Interviewer: How does a small protein hold on to a site built largely from loops, where hydroxyls and backbone groups need hydrogen-bond partners and many side chains carry positive charge? That is the problem posed by this nucleoside-diphosphate-sugar epimerase from Bizionia.

The target is: MTKTISVLGCGWLGKPLALKLSDNYVVKASNRTHENRSTFEHHNIIHYIIDIQDESLVRSEFLKADILVLPIAHKNSSDFKRLIASIEKSWIKQVIFISSTSVYENKNTIVTEETPTNSSDLAQIEQLFLKAKNFDTTLIRFAGLYGYNRNPVNFISSTKTMSNPEGYINLIHRDDCIAIIEKIISKNLGNTVFNACCSSHPKRKDFYTGLATKYGKPLPEFEATSKDRFKIVSNDKLVHTLNYTFIHNDLTTI

The starting minibinder is: MNKEEVRKIISEKDGQYDDPEQFLIDLLNKYGDKIKISDEELAELFKEYMGMGIEETLEVIKEI

Designer: It starts with mostly polar contacts. Binder D18, E21 and E48 form salt bridges with target R204, R150 and K160, respectively, while binder P20 rests on target F155. Every structure and binding effect we discuss is computed, not measured.

Interviewer: Each round is compared with the working design, the best so far. Does the Q22→Y, D26→S variant retain less affinity than the start?

Designer: Yes, it is predicted to retain far less. In binder helix 2, Q22 hydrogen-bonds to target S100, and D26 to target S102. The variant has no reliable placement. Tyrosine may be too bulky or serine too short, but their effects can't be separated.

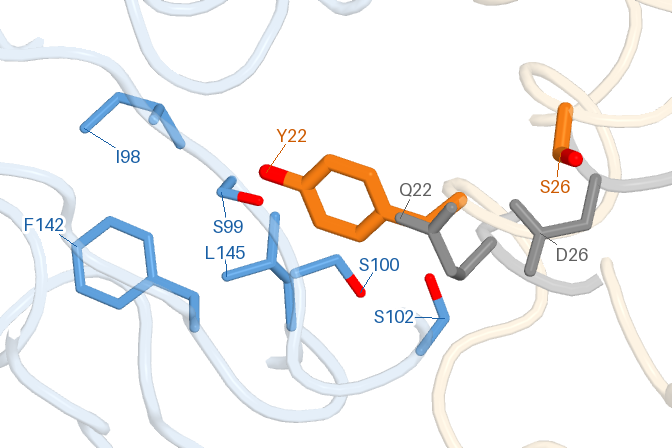
Q22→Y and D26→S, with old side chains gray, new ones orange, and target residues including S100 and S102 blue. In every panel, a dashed line is a polar contact in that particular model; the text goes by what most predictions agree on, which may be fewer bonds.

Interviewer: What's the verdict on G15→L with D19→S?

Designer: Favourable: predicted binding improves greatly, and this becomes the working design. In this binder loop, G15's backbone bonds to target S163 and N164; L15 lies against those residues and D228, its backbone bonding to target N106. Binder D19 bonds to the backbone of target L145, whereas S19 only grazes that area. The binder shifts, its D18 gaining a bond to target T101 and its D14 losing one to target S163. Either swap could be responsible.

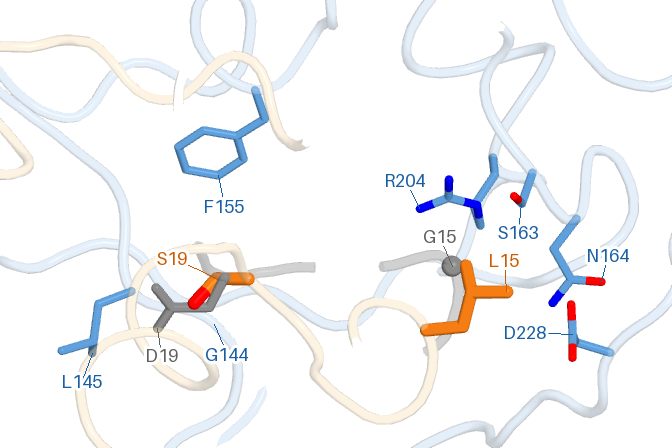
G15→L and D19→S beside target G144, L145, S163 and N164.

Interviewer: L15→V with Q22→K: keep or toss, binding-wise?

Designer: Toss; predicted binding worsens sharply. Binder L15 leans on the target's S163 loop, and binder Q22 now bonds to target T101 and the F142 backbone. No convincing arrangement emerges after the swaps. Lysine's side chain cannot accept hydrogen bonds as glutamine's can, which may contribute.

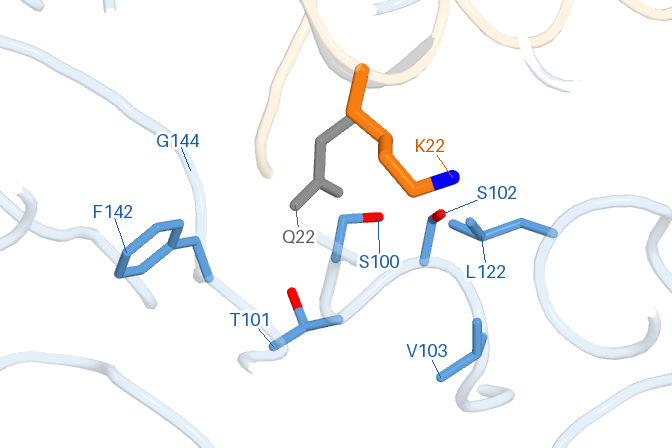
Q22→K laid onto the earlier pose, near target T101 and F142.

Interviewer: So if I introduce E21→D and E59→D, does binding go down?

Designer: Yes, it drops steeply in the prediction. In helix 2, binder D21 keeps the salt bridge to target R150. In helix 4, binder E59 pairs with R150 and bonds to target N149, but the shorter D59 only brushes N149. Binder E63 also loses its bridge to R150.

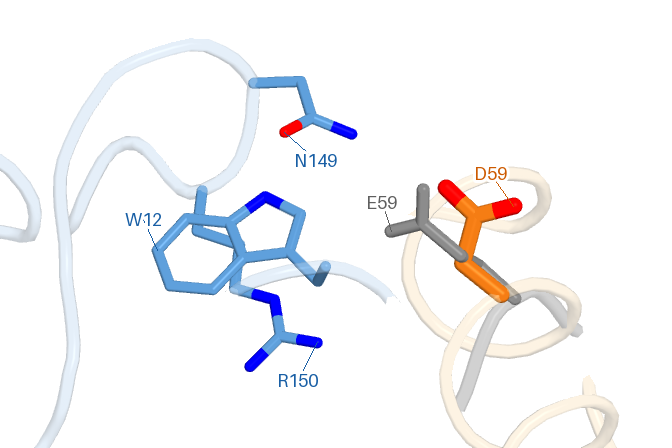
E59→D beside target W12, N149 and R150.

Interviewer: If the E21→D, E59→Q variant were made, would it lose grip?

Designer: Yes, its modelled grip loosens greatly. Binder D21 again holds target R150, while Q59 leaves N149 and R150 for target W12. Glutamine has glutamate's length without its charge, so charge may matter, though the swap at 21 could also hurt.

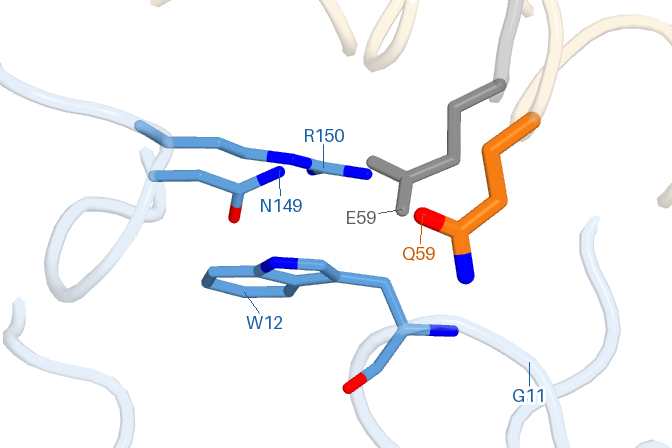
E59→Q beside target G11, W12, N149 and R150.

Interviewer: Would the S19→D variant outcompete the working design?

Designer: No, it is predicted to lose badly. Binder S19 sits lightly by target G144, L145 and F155, and restoring aspartate leaves no dependable binding mode. That points to serine as the useful half of the earlier pair, perhaps because a carboxylate is costly to strip of water in such nonpolar company.

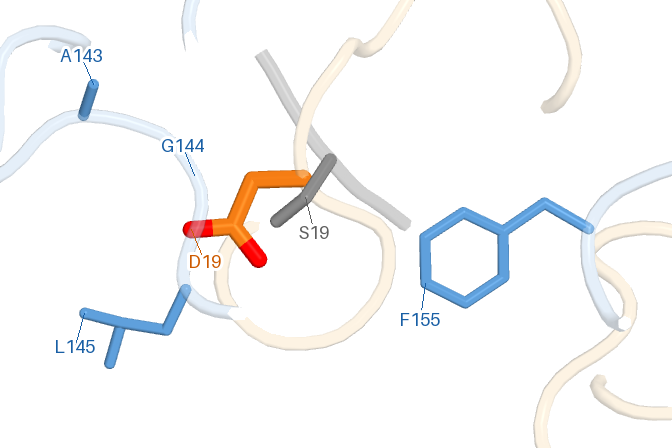
S19→D beside target G144, L145 and F155.

Interviewer: Does E59→D alone retain less affinity than the working design?

Designer: Yes, far less by prediction. The glutamate's links to target N149 and R150 give way to no stable contact. Charge is unchanged, so reach probably matters in this pose.

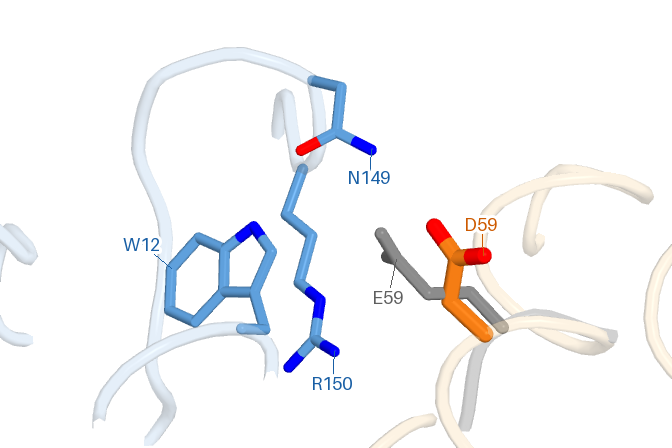
E59→D with target W12, N149 and R150.

Interviewer: What's the verdict on P20→T with E59→K?

Designer: Unfavourable, with much weaker predicted binding. Binder P20, in helix 2, lays its ring against target F155, and E59 pairs with target R150. The variant's position is uncertain. Losing the ring and putting lysine near arginine are both plausible costs.

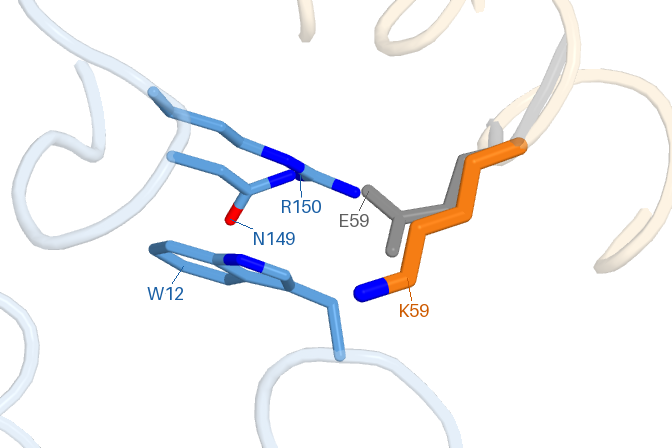
E59→K laid onto the earlier pose, near target N149 and R150.

Interviewer: D18→E with M52→Q: keep or toss?

Designer: Toss; computed binding is far worse. Both lie in binder loops. D18 bonds to target T101 and N170 and pairs with K231, while M52 meets target N154 backbone to backbone. The variant finds no trustworthy fit. Glutamate's extra carbon might overshoot aspartate's partners, but that swap isn't isolated.

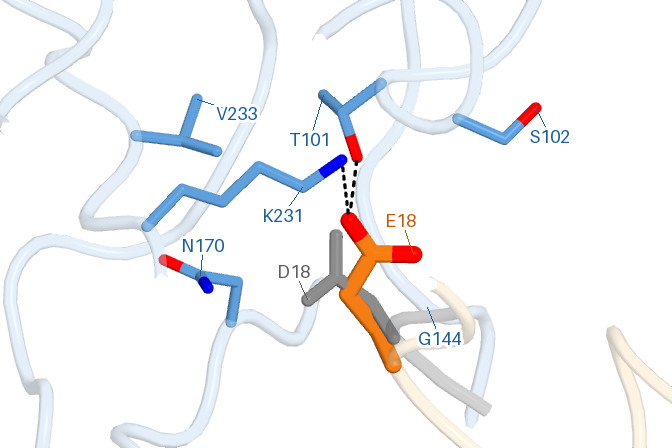
D18→E beside target T101, N170 and K231.

Interviewer: If I introduce Q22→I, does binding go down?

Designer: Yes, predicted binding falls a long way. Glutamine's bonds to target T101 and the F142 backbone disappear, and isoleucine merely skims target S100, S102, A143 and G144. A hydrocarbon side chain presumably leaves this polar pocket unsatisfied.

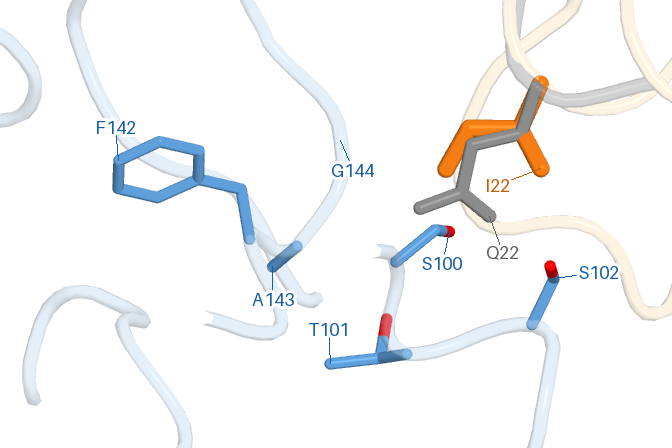
Q22→I among target S100, T101, S102 and F142.

Interviewer: Would a G51→Q, E63→W variant lose grip?

Designer: Yes, its grip is expected to loosen. Binder E63, in helix 4, touches target G11, W12 and R32 and pairs with R150. The variant docks differently, with W63 against a patch including target N164, R204 and F230. Binder loop position 51 trades faint contact around target F155 for faint contact with K75. The tryptophan's new partners apparently don't repay what is lost.

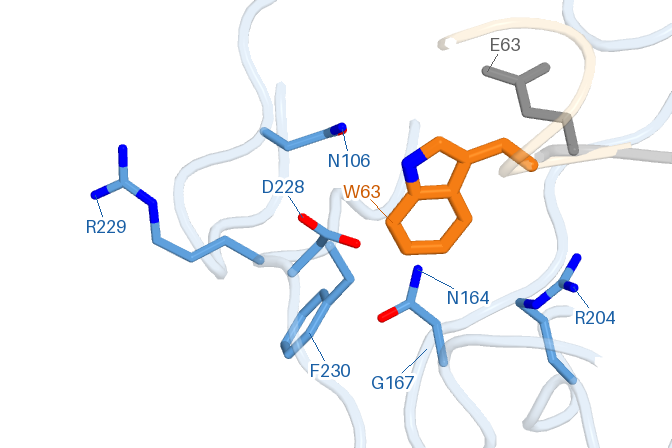
E63→W near target N164, R204 and F230, with the old binder laid onto the new pose.

Interviewer: Would Q22→E outcompete the working design?

Designer: No, it loses heavily in the prediction. Binder E22 bonds to target S100 in place of T101 and the F142 backbone, and binder residues 15 to 17 shed contacts. The shape is nearly the same, so the likely trouble is the added charge or the missing hydrogen-bond donor.

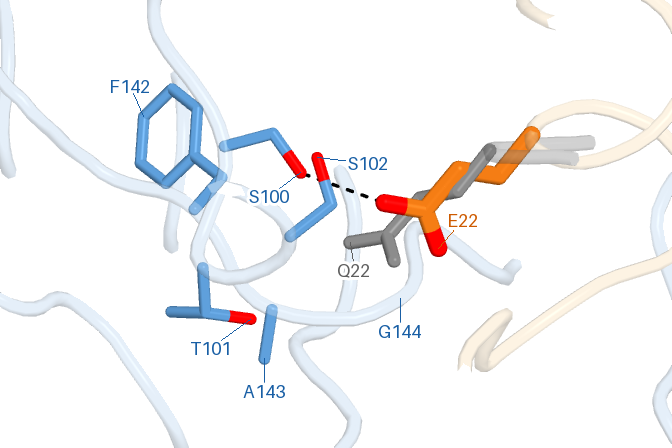
Q22→E among target S100, T101 and F142.

Interviewer: Does the M52→E variant retain less affinity?

Designer: Yes, its computed affinity is much lower. The backbone bond to target N154 goes, leaving E52 just within reach of target N154 and K217, and binder L15 and Q16 lose bonds too. A side chain can seemingly influence the pose even when the residue's contact runs through its backbone.

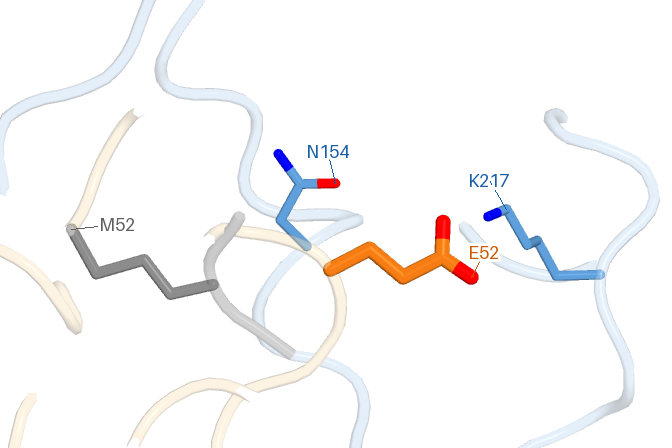
M52→E near target N154 and K217, with the old binder laid onto the new pose.

Interviewer: What's the verdict on M50→Q with E59→D?

Designer: Unfavourable, with far weaker modelled binding. Binder position 50, in helix 3, hardly meets the target either way. D59 again gives up the links to target N149 and R150, and binder E56 and E63 lose contacts with R150. E59→D is harmful alone, so this says little about M50→Q.

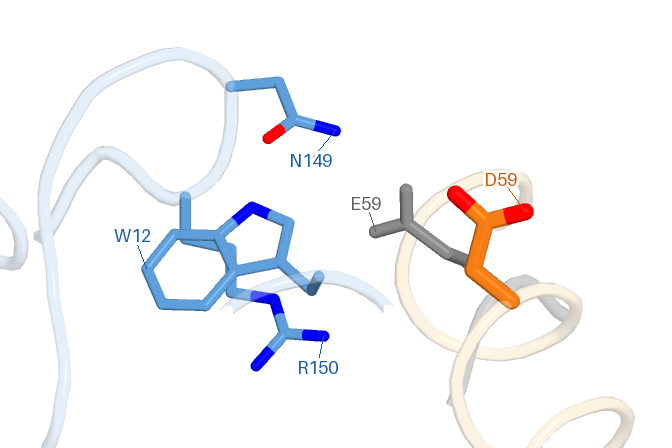
E59→D near target W12, N149 and R150.

Interviewer: N29→T with E59→K: keep or toss?

Designer: Toss; predicted binding deteriorates greatly. Binder N29, in helix 2, bonds to the backbone of target A73 and K75. The variant can't be placed with confidence. Threonine may fail to reproduce those bonds, and lysine may repel target R150.

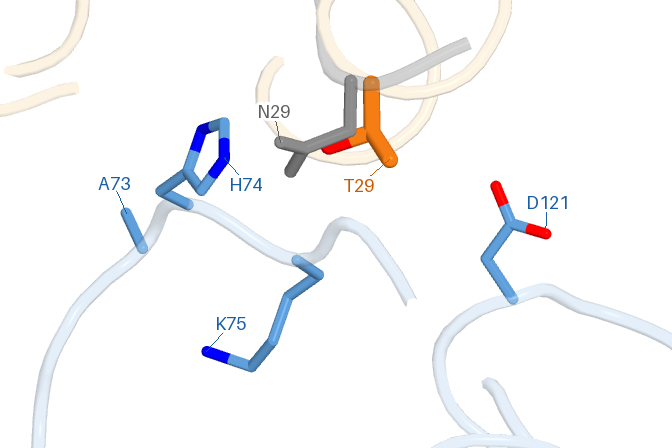
N29→T laid onto the earlier pose, near target A73, H74 and K75.

Interviewer: If I introduce L15→G, does binding go down?

Designer: No, predicted binding goes up, and this becomes the working design. Leucine's packing and its backbone bond to target N106 go, but glycine's backbone bonds to target N164, and binder D14 regains target S163. Glycine's flexibility may let the loop settle better. Binder E59 loses its bond to target N149, so that bond appears dispensable here.

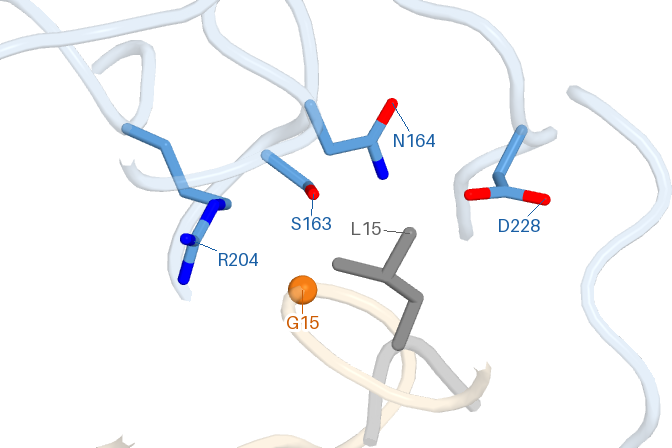
L15→G beside target S163, N164 and D228.

Interviewer: Would an E21→R, E59→S variant lose grip?

Designer: Yes, its predicted grip loosens severely. Binder E21 pairs with target R150, while E59 now only grazes target N149. No clear docking survives the swaps. Charge reversal beside R150 is the likelier cause, though it isn't isolated.

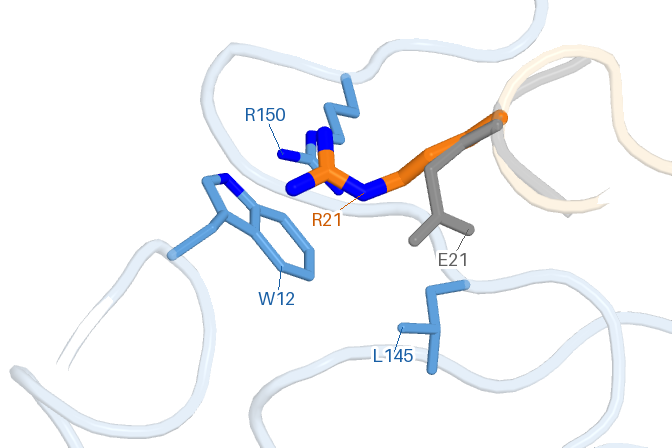
E21→R laid onto the earlier pose, near target W12, L145 and R150.

Interviewer: Would D14→E with E21→R outcompete the working design?

Designer: No, it is expected to lose by a wide margin. Binder loop residue D14 bonds to both the side chain and backbone of target S163, and the variant again lacks a reliable pose. Repulsion from target R150 remains a suspect, and a longer acid at 14 may fit poorly.

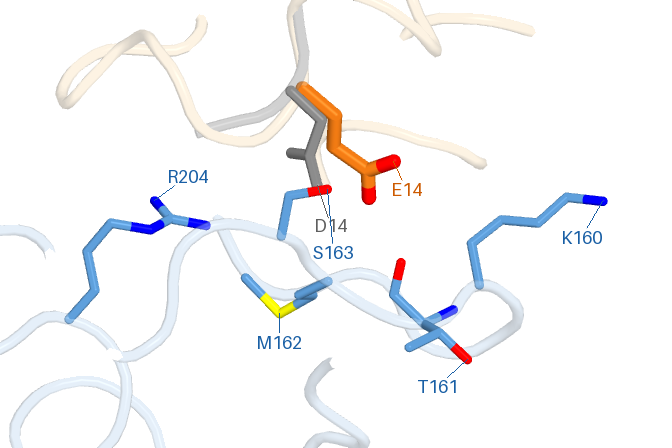
D14→E laid onto the earlier pose, near target K160, S163 and R204.

Interviewer: Which design comes out best overall?

Designer: The starting binder with only D19→S, since position 15 is glycine again. Its predicted binding is far better than the start's, and its interface is modelled with confidence.

Its sequence is: MNKEEVRKIISEKDGQYDSPEQFLIDLLNKYGDKIKISDEELAELFKEYMGMGIEETLEVIKEI

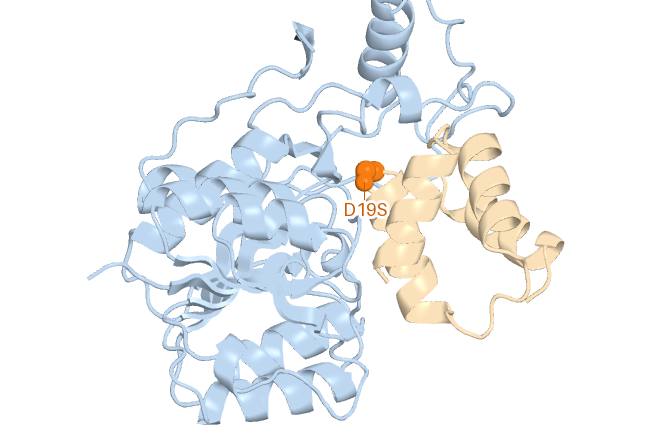
The whole final complex, with the target pale blue, the binder pale orange and the D19→S side chain as orange spheres.

Interviewer: So what does this target want from a binder?

Designer: The predictions favour a closely fitted polar loop and helix 2. At binder 19 they prefer small, neutral serine to aspartate against target G144, and at 15 glycine to leucine. At 22 they favour glutamine, whose neutral amide bonds to target S100 and T101; isoleucine and glutamate each do far worse.

They also support keeping binder D14 by target S163, D18 by K231, P20 on F155, E21 by R150 and N29 along the A73 and K75 backbone, although that evidence comes from paired swaps. Binder E48 and E63 extend the interface to target K160 and the W12 loop. The changes to avoid are a new acid at binder 19, 22 or 52, a shorter acid at 59 and, more tentatively, positive charge facing target R150.